# Designing a minibinder for an SbsA Ig-like domain

The target is an SbsA Ig-like domain-containing protein from Spirosoma telluris, possibly just one domain of it.

Target sequence: MIGMAPFENGAQSVSTSTSVVTLRFSQKMDTRYYSFGKGPLGIESMARVKRLLGFSEDAKSFSFELEVKPNQRCQLMIGSSFRNENGDRLKPYLIDFKTID

Starting binder, 66 residues: SKEFLFWQYMPDDDGEYIFYLYKVGDYVKAYDEDGKVVDIETIKYDPDYEYEVYKENGKFKIRRIQ

Modelled complex:
Amino acid sequence: MIGMAPFENGAQSVSTSTSVVTLRFSQKMDTRYYSFGKGPLGIESMARVKRLLGFSEDAKSFSFELEVKPNQRCQLMIGSSFRNENGDRLKPYLIDFKTID
Amino acid sequence: SKEFLFWQYMPDDDGEYIFYLYKVGDYVKAYDEDGKVVDIETIKYDPDYEYEVYKENGKFKIRRIQ
């Protein structure tokens, strides 16, 4: 996992108009696998994946559309079902941010 | 009684699947989009592990990810 866009993980002022998140990976991924889970704050803080946009053509990024509530802490766990083309699993990555409005 | 854990997408030769995994009592259960139980074998939930649905011999099963 390299990072994410369009905001930095841990951001405290994400607009609720932000809808598409892109994950970036250091290696080419196996496009057959992805999973999303709740974070440590539980289901009420879990950001909802509204739509899957999928892997990029080079399989080094994955995009999805989020539905988030205003002025709340939001979490989404990117799980170890993600793996590179050699089967090496992603270390769980917690998306954690706060929305404004 | 049941606590959502995660969901996963799995394309397969016979279709595309979304599985929803829950902690039900002390056990991990998986459900398809229609709410049907996918694996009737019980695997005990341990919070130190992740879980996933996989396919073995044409059947969907749950395993613990190390």

The site centers on a target strand running from Tyr33 to Gly37, flanked by Arg32 and Lys38. Nearby lie the hydrophobic Ile43, Met46, Val49 and Leu52, and a polar patch of Ser80, Ser81, Arg83 and Arg89. All structures and outcomes here are computed predictions, with no assay behind them.

Each trial mutates the baseline, the best design so far. Mutated residues always belong to the binder, and the residues they touch belong to the target.

## Trial 1: Tyr9 to Ile, Pro11 to Asp, Glu52 to Trp

Tyr9 pairs backbones with Tyr34 and rests against it, while Pro11 touches Arg32. Glu52 hydrogen-bonds to Ser81 and forms salt bridges with Arg83 and Arg89.

Predicted affinity falls far below the baseline, and no reliable pose emerges. Losing the salt bridges is a plausible cause, though the mutations cannot be separated.

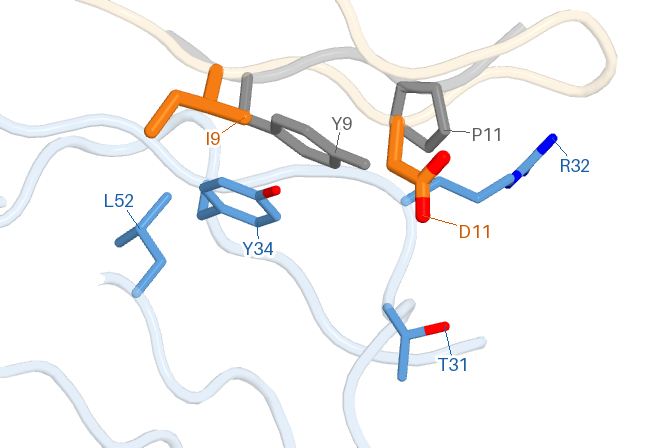
Tyr9 to Ile and Pro11 to Asp near target Arg32 and Tyr34, with old side chains gray, new ones orange and target residues blue. In every panel, a dashed line is a polar contact in that particular model; the text follows the consensus of the predictions, so the two can differ.

## Trial 2: Trp7 to Tyr, Tyr9 to Arg, Val37 to Ile

Trp7 pairs backbones with Phe36 and nestles against Phe36, Val49 and Leu52. Tyr9 lies on Tyr34, and Val37 has no lasting contact.

The prediction classes this mutant as about neutral, so the baseline stays. Tyr7 trades Val49 and Leu52 for Tyr34, while Arg9 reaches Arg32 and the Thr31 backbone. Both keep their backbone pairing, which may explain the tolerance.

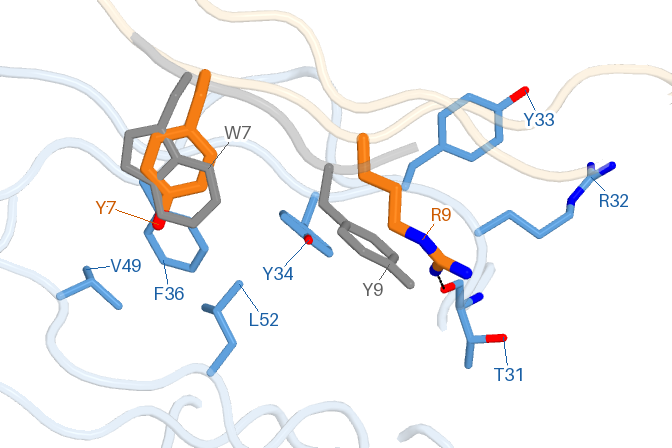
Trp7 to Tyr and Tyr9 to Arg beside target Arg32, Tyr34 and Phe36.

## Trial 3: Phe4 to Tyr, Phe6 to Ile, Ile65 to Asn

Phe4 sits against Ile43 and Met46, Phe6 grazes Ser35 through Gly37, and Ile65 leans on Ser80 and Arg89.

On this prediction, binding would be much weaker, with no dependable pose. Adding polar groups at positions 4 and 65 may spoil their packing.

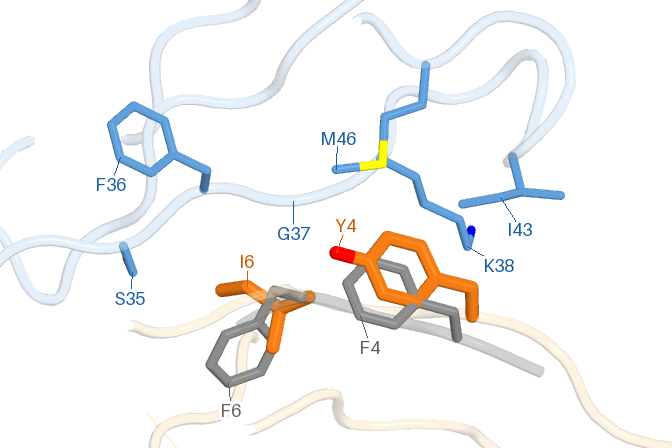
Phe4 to Tyr and Phe6 to Ile near target Phe36, Ile43 and Met46.

## Trial 4: Leu5 to Val, Tyr9 to Asp, Pro11 to Phe

Leu5 and Tyr9 make backbone hydrogen bonds with Lys38 and Tyr34, respectively, and Pro11 touches Arg32.

Following these mutations, the binder is expected to bind far more weakly, and its placement is uncertain. Aspartate is a poor strand former and may unsettle the pairing.

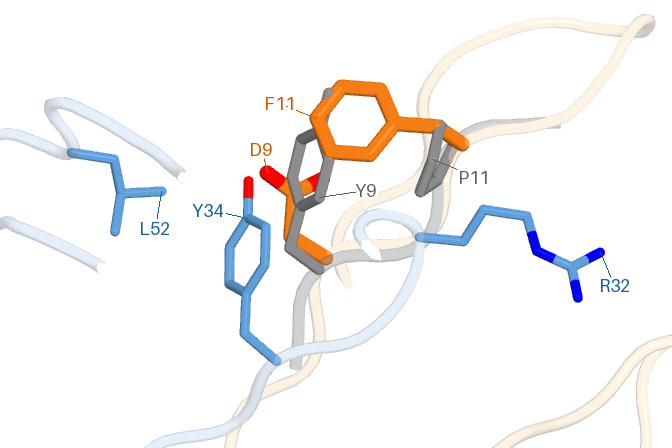
Tyr9 to Asp and Pro11 to Phe, laid onto the baseline pose near target Arg32 and Tyr34.

## Trial 5: Glu3 to Asp, Phe6 to His, Glu50 to Asp

Glu3 forms a salt bridge with Lys38, and Phe6 skims the target strand. Glu50 lies against Gly79 and hydrogen-bonds to Ser80.

Predicted affinity is sharply diminished, leaving no trustworthy pose. Aspartate keeps the charge but is shorter than glutamate, so it may fall short of these partners.

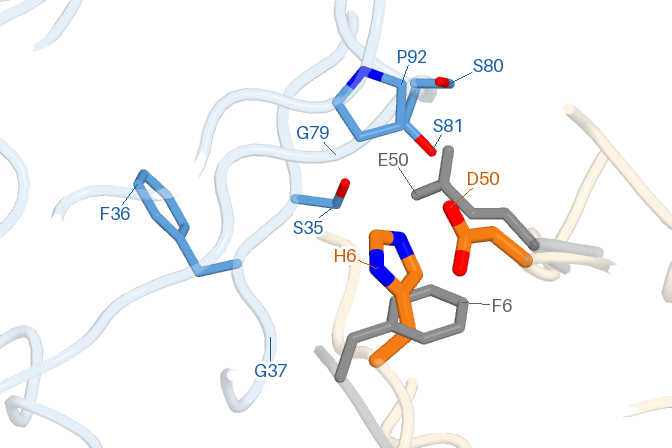
Glu50 to Asp and Phe6 to His, laid onto the baseline pose near target Ser80 and Ser35.

## Trial 6: Leu5 to Phe, Met10 to Leu, Ile65 to Ala

Leu5 pairs with the Lys38 backbone, Met10 brushes Arg32, and Ile65 rests on Ser80 and Arg89.

This mutant is predicted to be strongly affinity-reducing, with its pose unresolved. Alanine may leave a gap where isoleucine sat, though the other mutations could matter too.

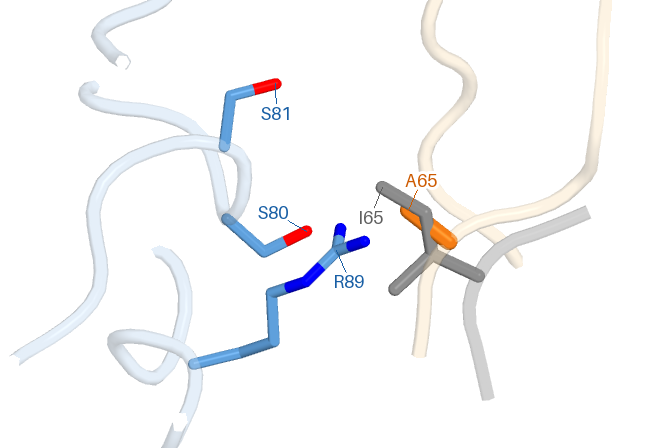
Ile65 to Ala beside target Ser80, Ser81 and Arg89.

## Trial 7: Leu5 to Lys, Phe6 to Trp, Tyr9 to Gln

Leu5 bonds to the Lys38 backbone, Phe6 hardly meets the target, and Tyr9 lies along Tyr34.

The modelled binding comes out much weaker, without a credible pose. A lysine near the target's Lys38 could be repelled, but that is only one candidate.

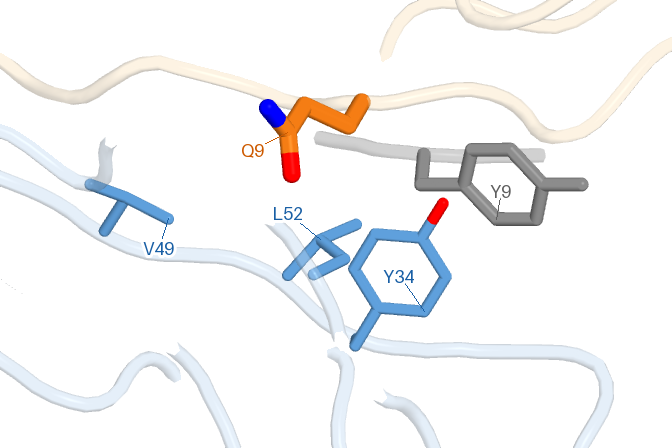
Tyr9 to Gln near target Tyr34, Val49 and Leu52.

## Trial 8: Phe4 to Met, Glu50 to Lys, Glu52 to Ala

Phe4 covers Ile43 and Met46, Glu50 bonds to Ser80, and Glu52 engages Ser81, Arg83 and Arg89.

With these mutations, the binder is predicted to hold far more weakly and finds no clear position. Removing acids and adding a lysine probably clashes with the arginine patch.

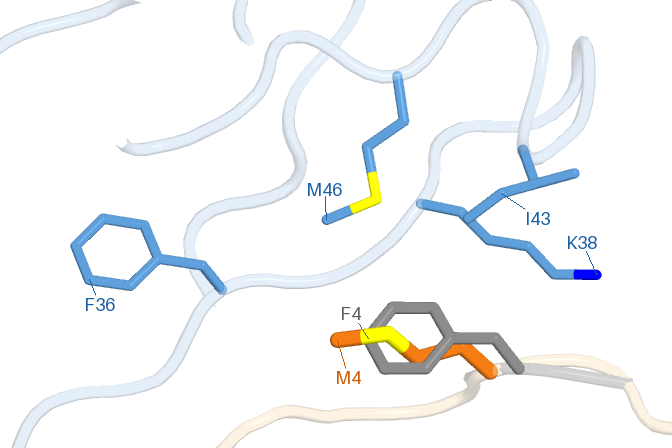
Phe4 to Met, laid onto the baseline pose near target Ile43 and Met46.

## Trial 9: Glu3 to Leu

Glu3 lies against Lys38 and pairs with its positive charge.

Computed affinity drops steeply, and the pose becomes unreliable. This mutation acts alone, suggesting that the salt bridge, which leucine cannot make, anchors this end of the binder's strand.

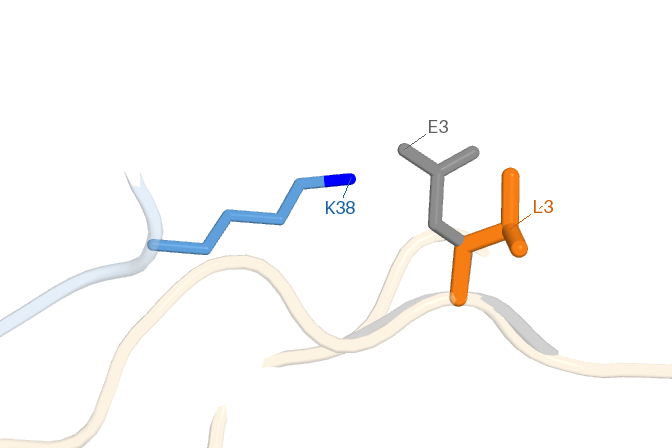
Glu3 to Leu, laid onto the baseline pose beside target Lys38.

## Trial 10: Phe6 to Met, Tyr31 to Phe, Val37 to Glu

Phe6 only grazes Ser35 through Gly37. The binder's Tyr31 and Val37 make no lasting target contact.

The prediction classes this mutant as affinity-enhancing, and all three mutations enter the baseline. Met6 settles on Ser35, while Phe31 and Glu37 still make no steady contact. Binder Tyr9 gains target Leu52 and Pro11 gains Tyr34, although Gln8 leaves Ser35 and Glu50 leaves Gly79. Flexible methionine may fit the strand better, but no mutation can take sole credit.

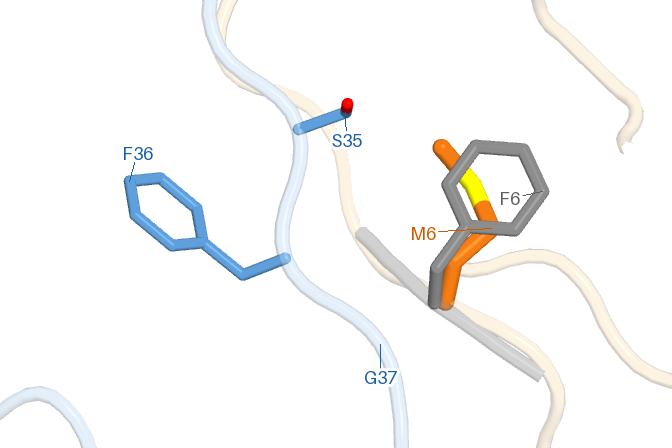
Phe6 to Met beside target Ser35, Phe36 and Gly37.

## Trial 11: Glu3 to Asn, Phe4 to Tyr, Gln8 to Leu

Glu3 pairs with the charge of Lys38. Phe4 makes a backbone hydrogen bond to Lys38 and covers Ile43 and Met46, while Gln8 brushes Tyr34, Ser35 and Ser81.

On this prediction, binding would be far weaker, with no settled pose. As in trial 9, losing the charge at position 3 may be enough.

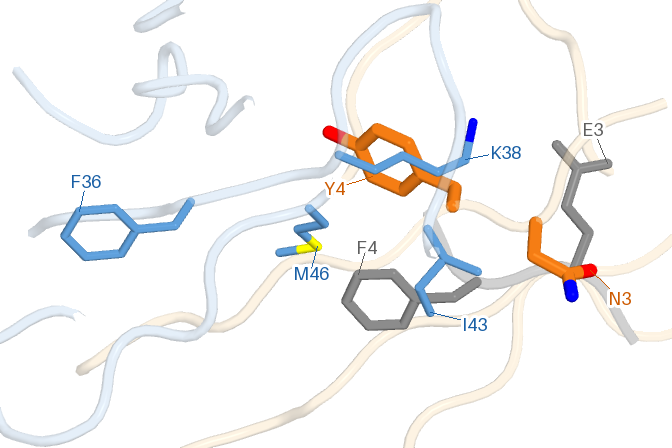
Phe4 to Tyr and Glu3 to Asn near target Lys38, Ile43 and Met46.

## Trial 12: Trp7 to Val, Glu50 to Gln, Ile65 to Glu

Trp7 spans Phe36, Val49 and Leu52. Glu50 hydrogen-bonds to Ser80, and Ile65 rests on Ser80 and Arg89.

Following these mutations, expected binding is much weaker and the pose is in doubt. Valine probably covers too little of the hydrophobic surface, although the Ser80 contacts are also at stake.

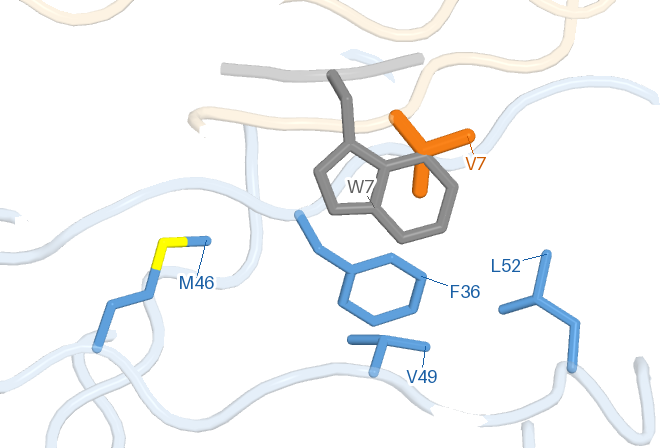
Trp7 to Val near target Phe36, Val49 and Leu52.

## Trial 13: Ile40 to Leu

Ile40 sits in a binder loop with no persistent target contact.

Predicted affinity is diminished, so the baseline stands. Leu40 makes no steady contact either. Elsewhere some packing is gained, while Phe4 loses its bond to Lys38, Met6 leaves Ser35 and Tyr9 leaves Leu52. The effect seems indirect, and the contacts do not reveal its cause.

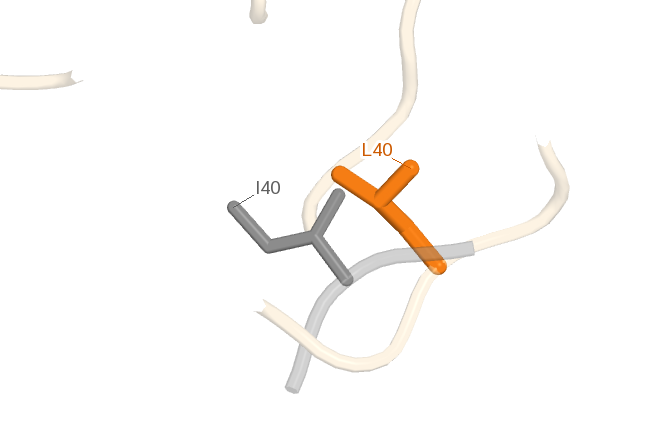
Ile40 to Leu, with no target residue close enough to draw.

## Trial 14: Pro11 to Glu

Pro11 rests against Arg32 and Tyr34, toward the end of the binder's first strand.

This mutant is predicted to be strongly affinity-enhancing and becomes the baseline. Glu11 still touches Arg32 and now pairs with its backbone. Trp7, Gln8 and Tyr9 pick up packing along the target strand, though Met6 leaves Ser35 and Tyr9 leaves Leu52. Proline lacks a backbone NH, so replacing it probably lets the strand pairing extend.

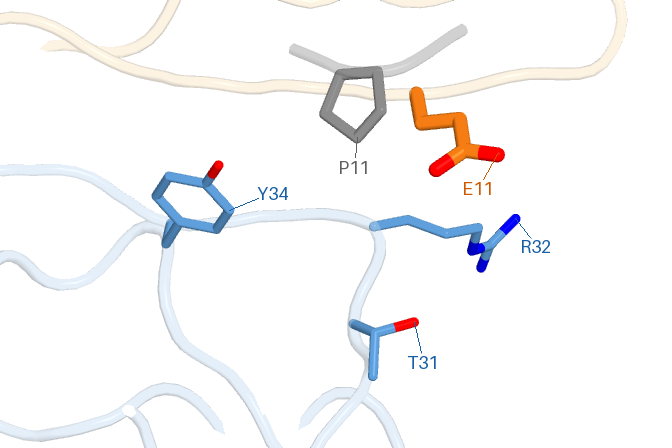
Pro11 to Glu near target Thr31, Arg32 and Tyr34.

## Trial 15: Glu52 to Ser

The binder's Glu52 hydrogen-bonds to Ser81 and forms salt bridges with Arg83 and Arg89.

The prediction makes binding much weaker. Ser52 only skims Ser81 and Arg89, Glu50 loses part of its hold on Ser80, and Phe4 loses its bond to Lys38. A long acidic side chain appears necessary here, consistent with the mutants carrying Trp or Ala.

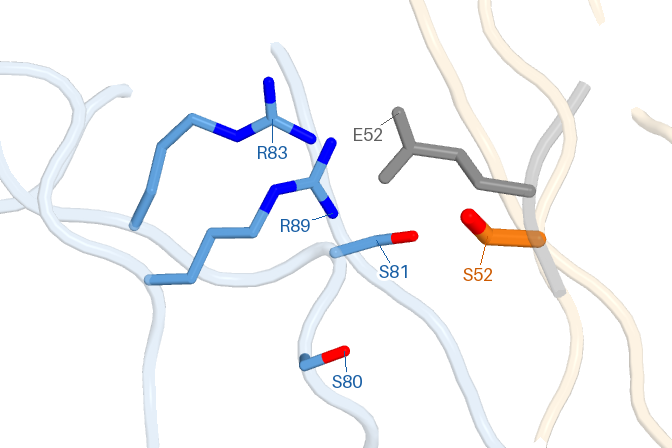
Glu52 to Ser beside target Ser81, Arg83 and Arg89.

## Trial 16: Glu11 to Ala

Glu11 lies against Arg32 and pairs with its backbone.

Following this mutation, the binder is expected to bind about as strongly as before, and the baseline keeps Glu11. Ala11 preserves both contacts, so the earlier gain probably comes from the backbone rather than the charge. Asp and Phe here came with other mutations that may have masked any benefit.

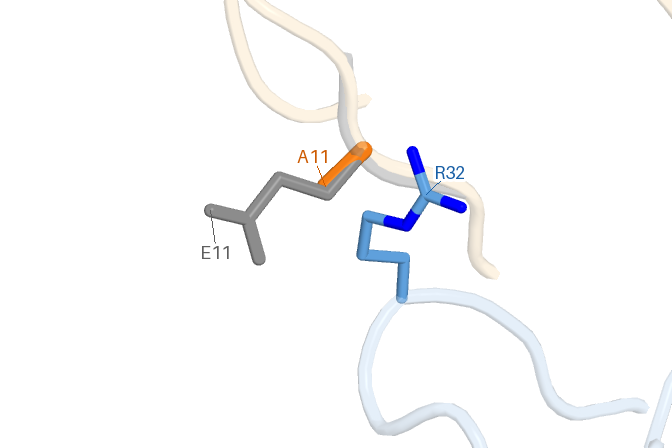
Glu11 to Ala beside target Arg32.

## Trial 17: Glu50 to Lys

Glu50 hydrogen-bonds to the backbone and side chain of Ser80, and touches Pro92.

Modelled affinity falls below the baseline. Lys50 finds no stable partner, and binder Ile65 slips off Ser80 and Arg89. Glutamate's reach and hydrogen-bond-accepting carboxylate probably both suit this spot.

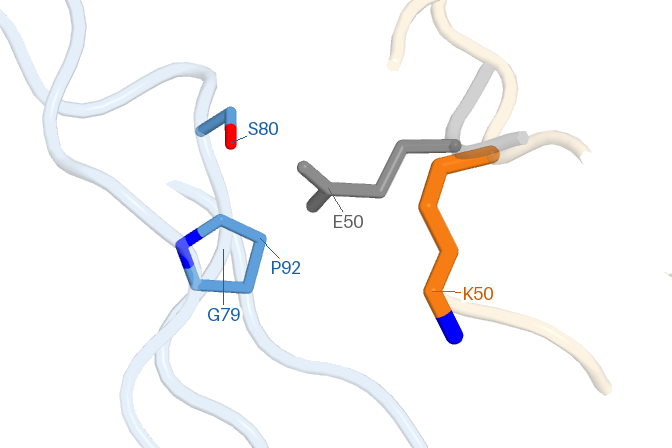
Glu50 to Lys near target Gly79, Ser80 and Pro92.

## Trial 18: Leu5 to Glu, Tyr9 to Phe, Glu52 to Gly

Leu5 pairs with the Lys38 backbone, Tyr9 lies on Arg32 and Tyr34, and Glu52 engages Ser81, Arg83 and Arg89.

This mutant is predicted to be strongly affinity-reducing, with no convincing pose. Given trial 15, losing Glu52 could suffice.

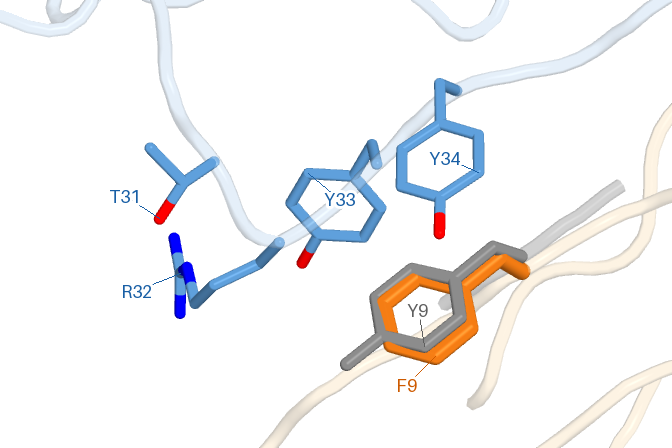
Tyr9 to Phe, laid onto the baseline pose near target Arg32 and Tyr34.

## The final design

The best design comes from trial 14 and carries Phe6 to Met, Pro11 to Glu, Tyr31 to Phe and Val37 to Glu. It is predicted to bind far better than the start, with a confidently modelled interface.

Final sequence: SKEFLMWQYMEDDDGEYIFYLYKVGDYVKAFDEDGKEVDIETIKYDPDYEYEVYKENGKFKIRRIQ

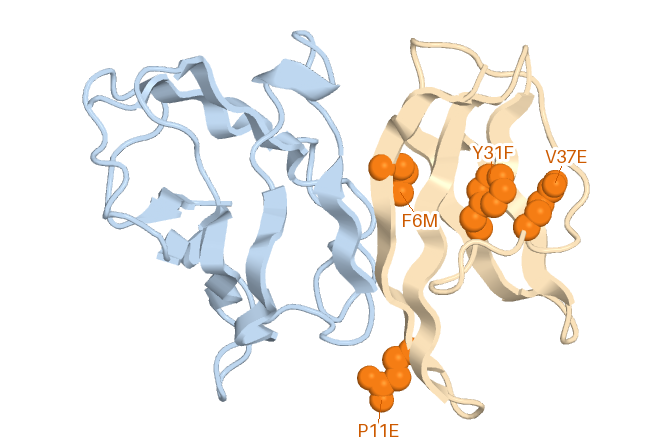
The final complex, with the target pale blue, the binder pale orange and side chains that differ from the start as orange spheres.

## What this target wants

The predictions favor a binder strand whose positions 5, 7, 9 and 11 pair with the backbones of target Lys38, Phe36, Tyr34 and Arg32. At position 11, Glu and Ala serve about equally, and proline is best avoided.

They also favor glutamates at binder position 3 for target Lys38, position 50 for Ser80, and position 52 for Ser81, Arg83 and Arg89. Replacing any one with the neutral or positive residue tried alone there weakens predicted binding.

Packing comes from binder Phe4 on target Ile43 and Met46, Trp7 on Phe36, Val49 and Leu52, Tyr9 on Arg32 and Tyr34, and Ile65 on Ser80 and Arg89. These were only changed in combination, so their needs are less certain, and Tyr7 with Arg9 is tolerated. On balance, the predictions favor large aromatics at 4 and 7, a bulky nonpolar residue at 65, and keeping Ile40, even though it makes no steady contact with the target.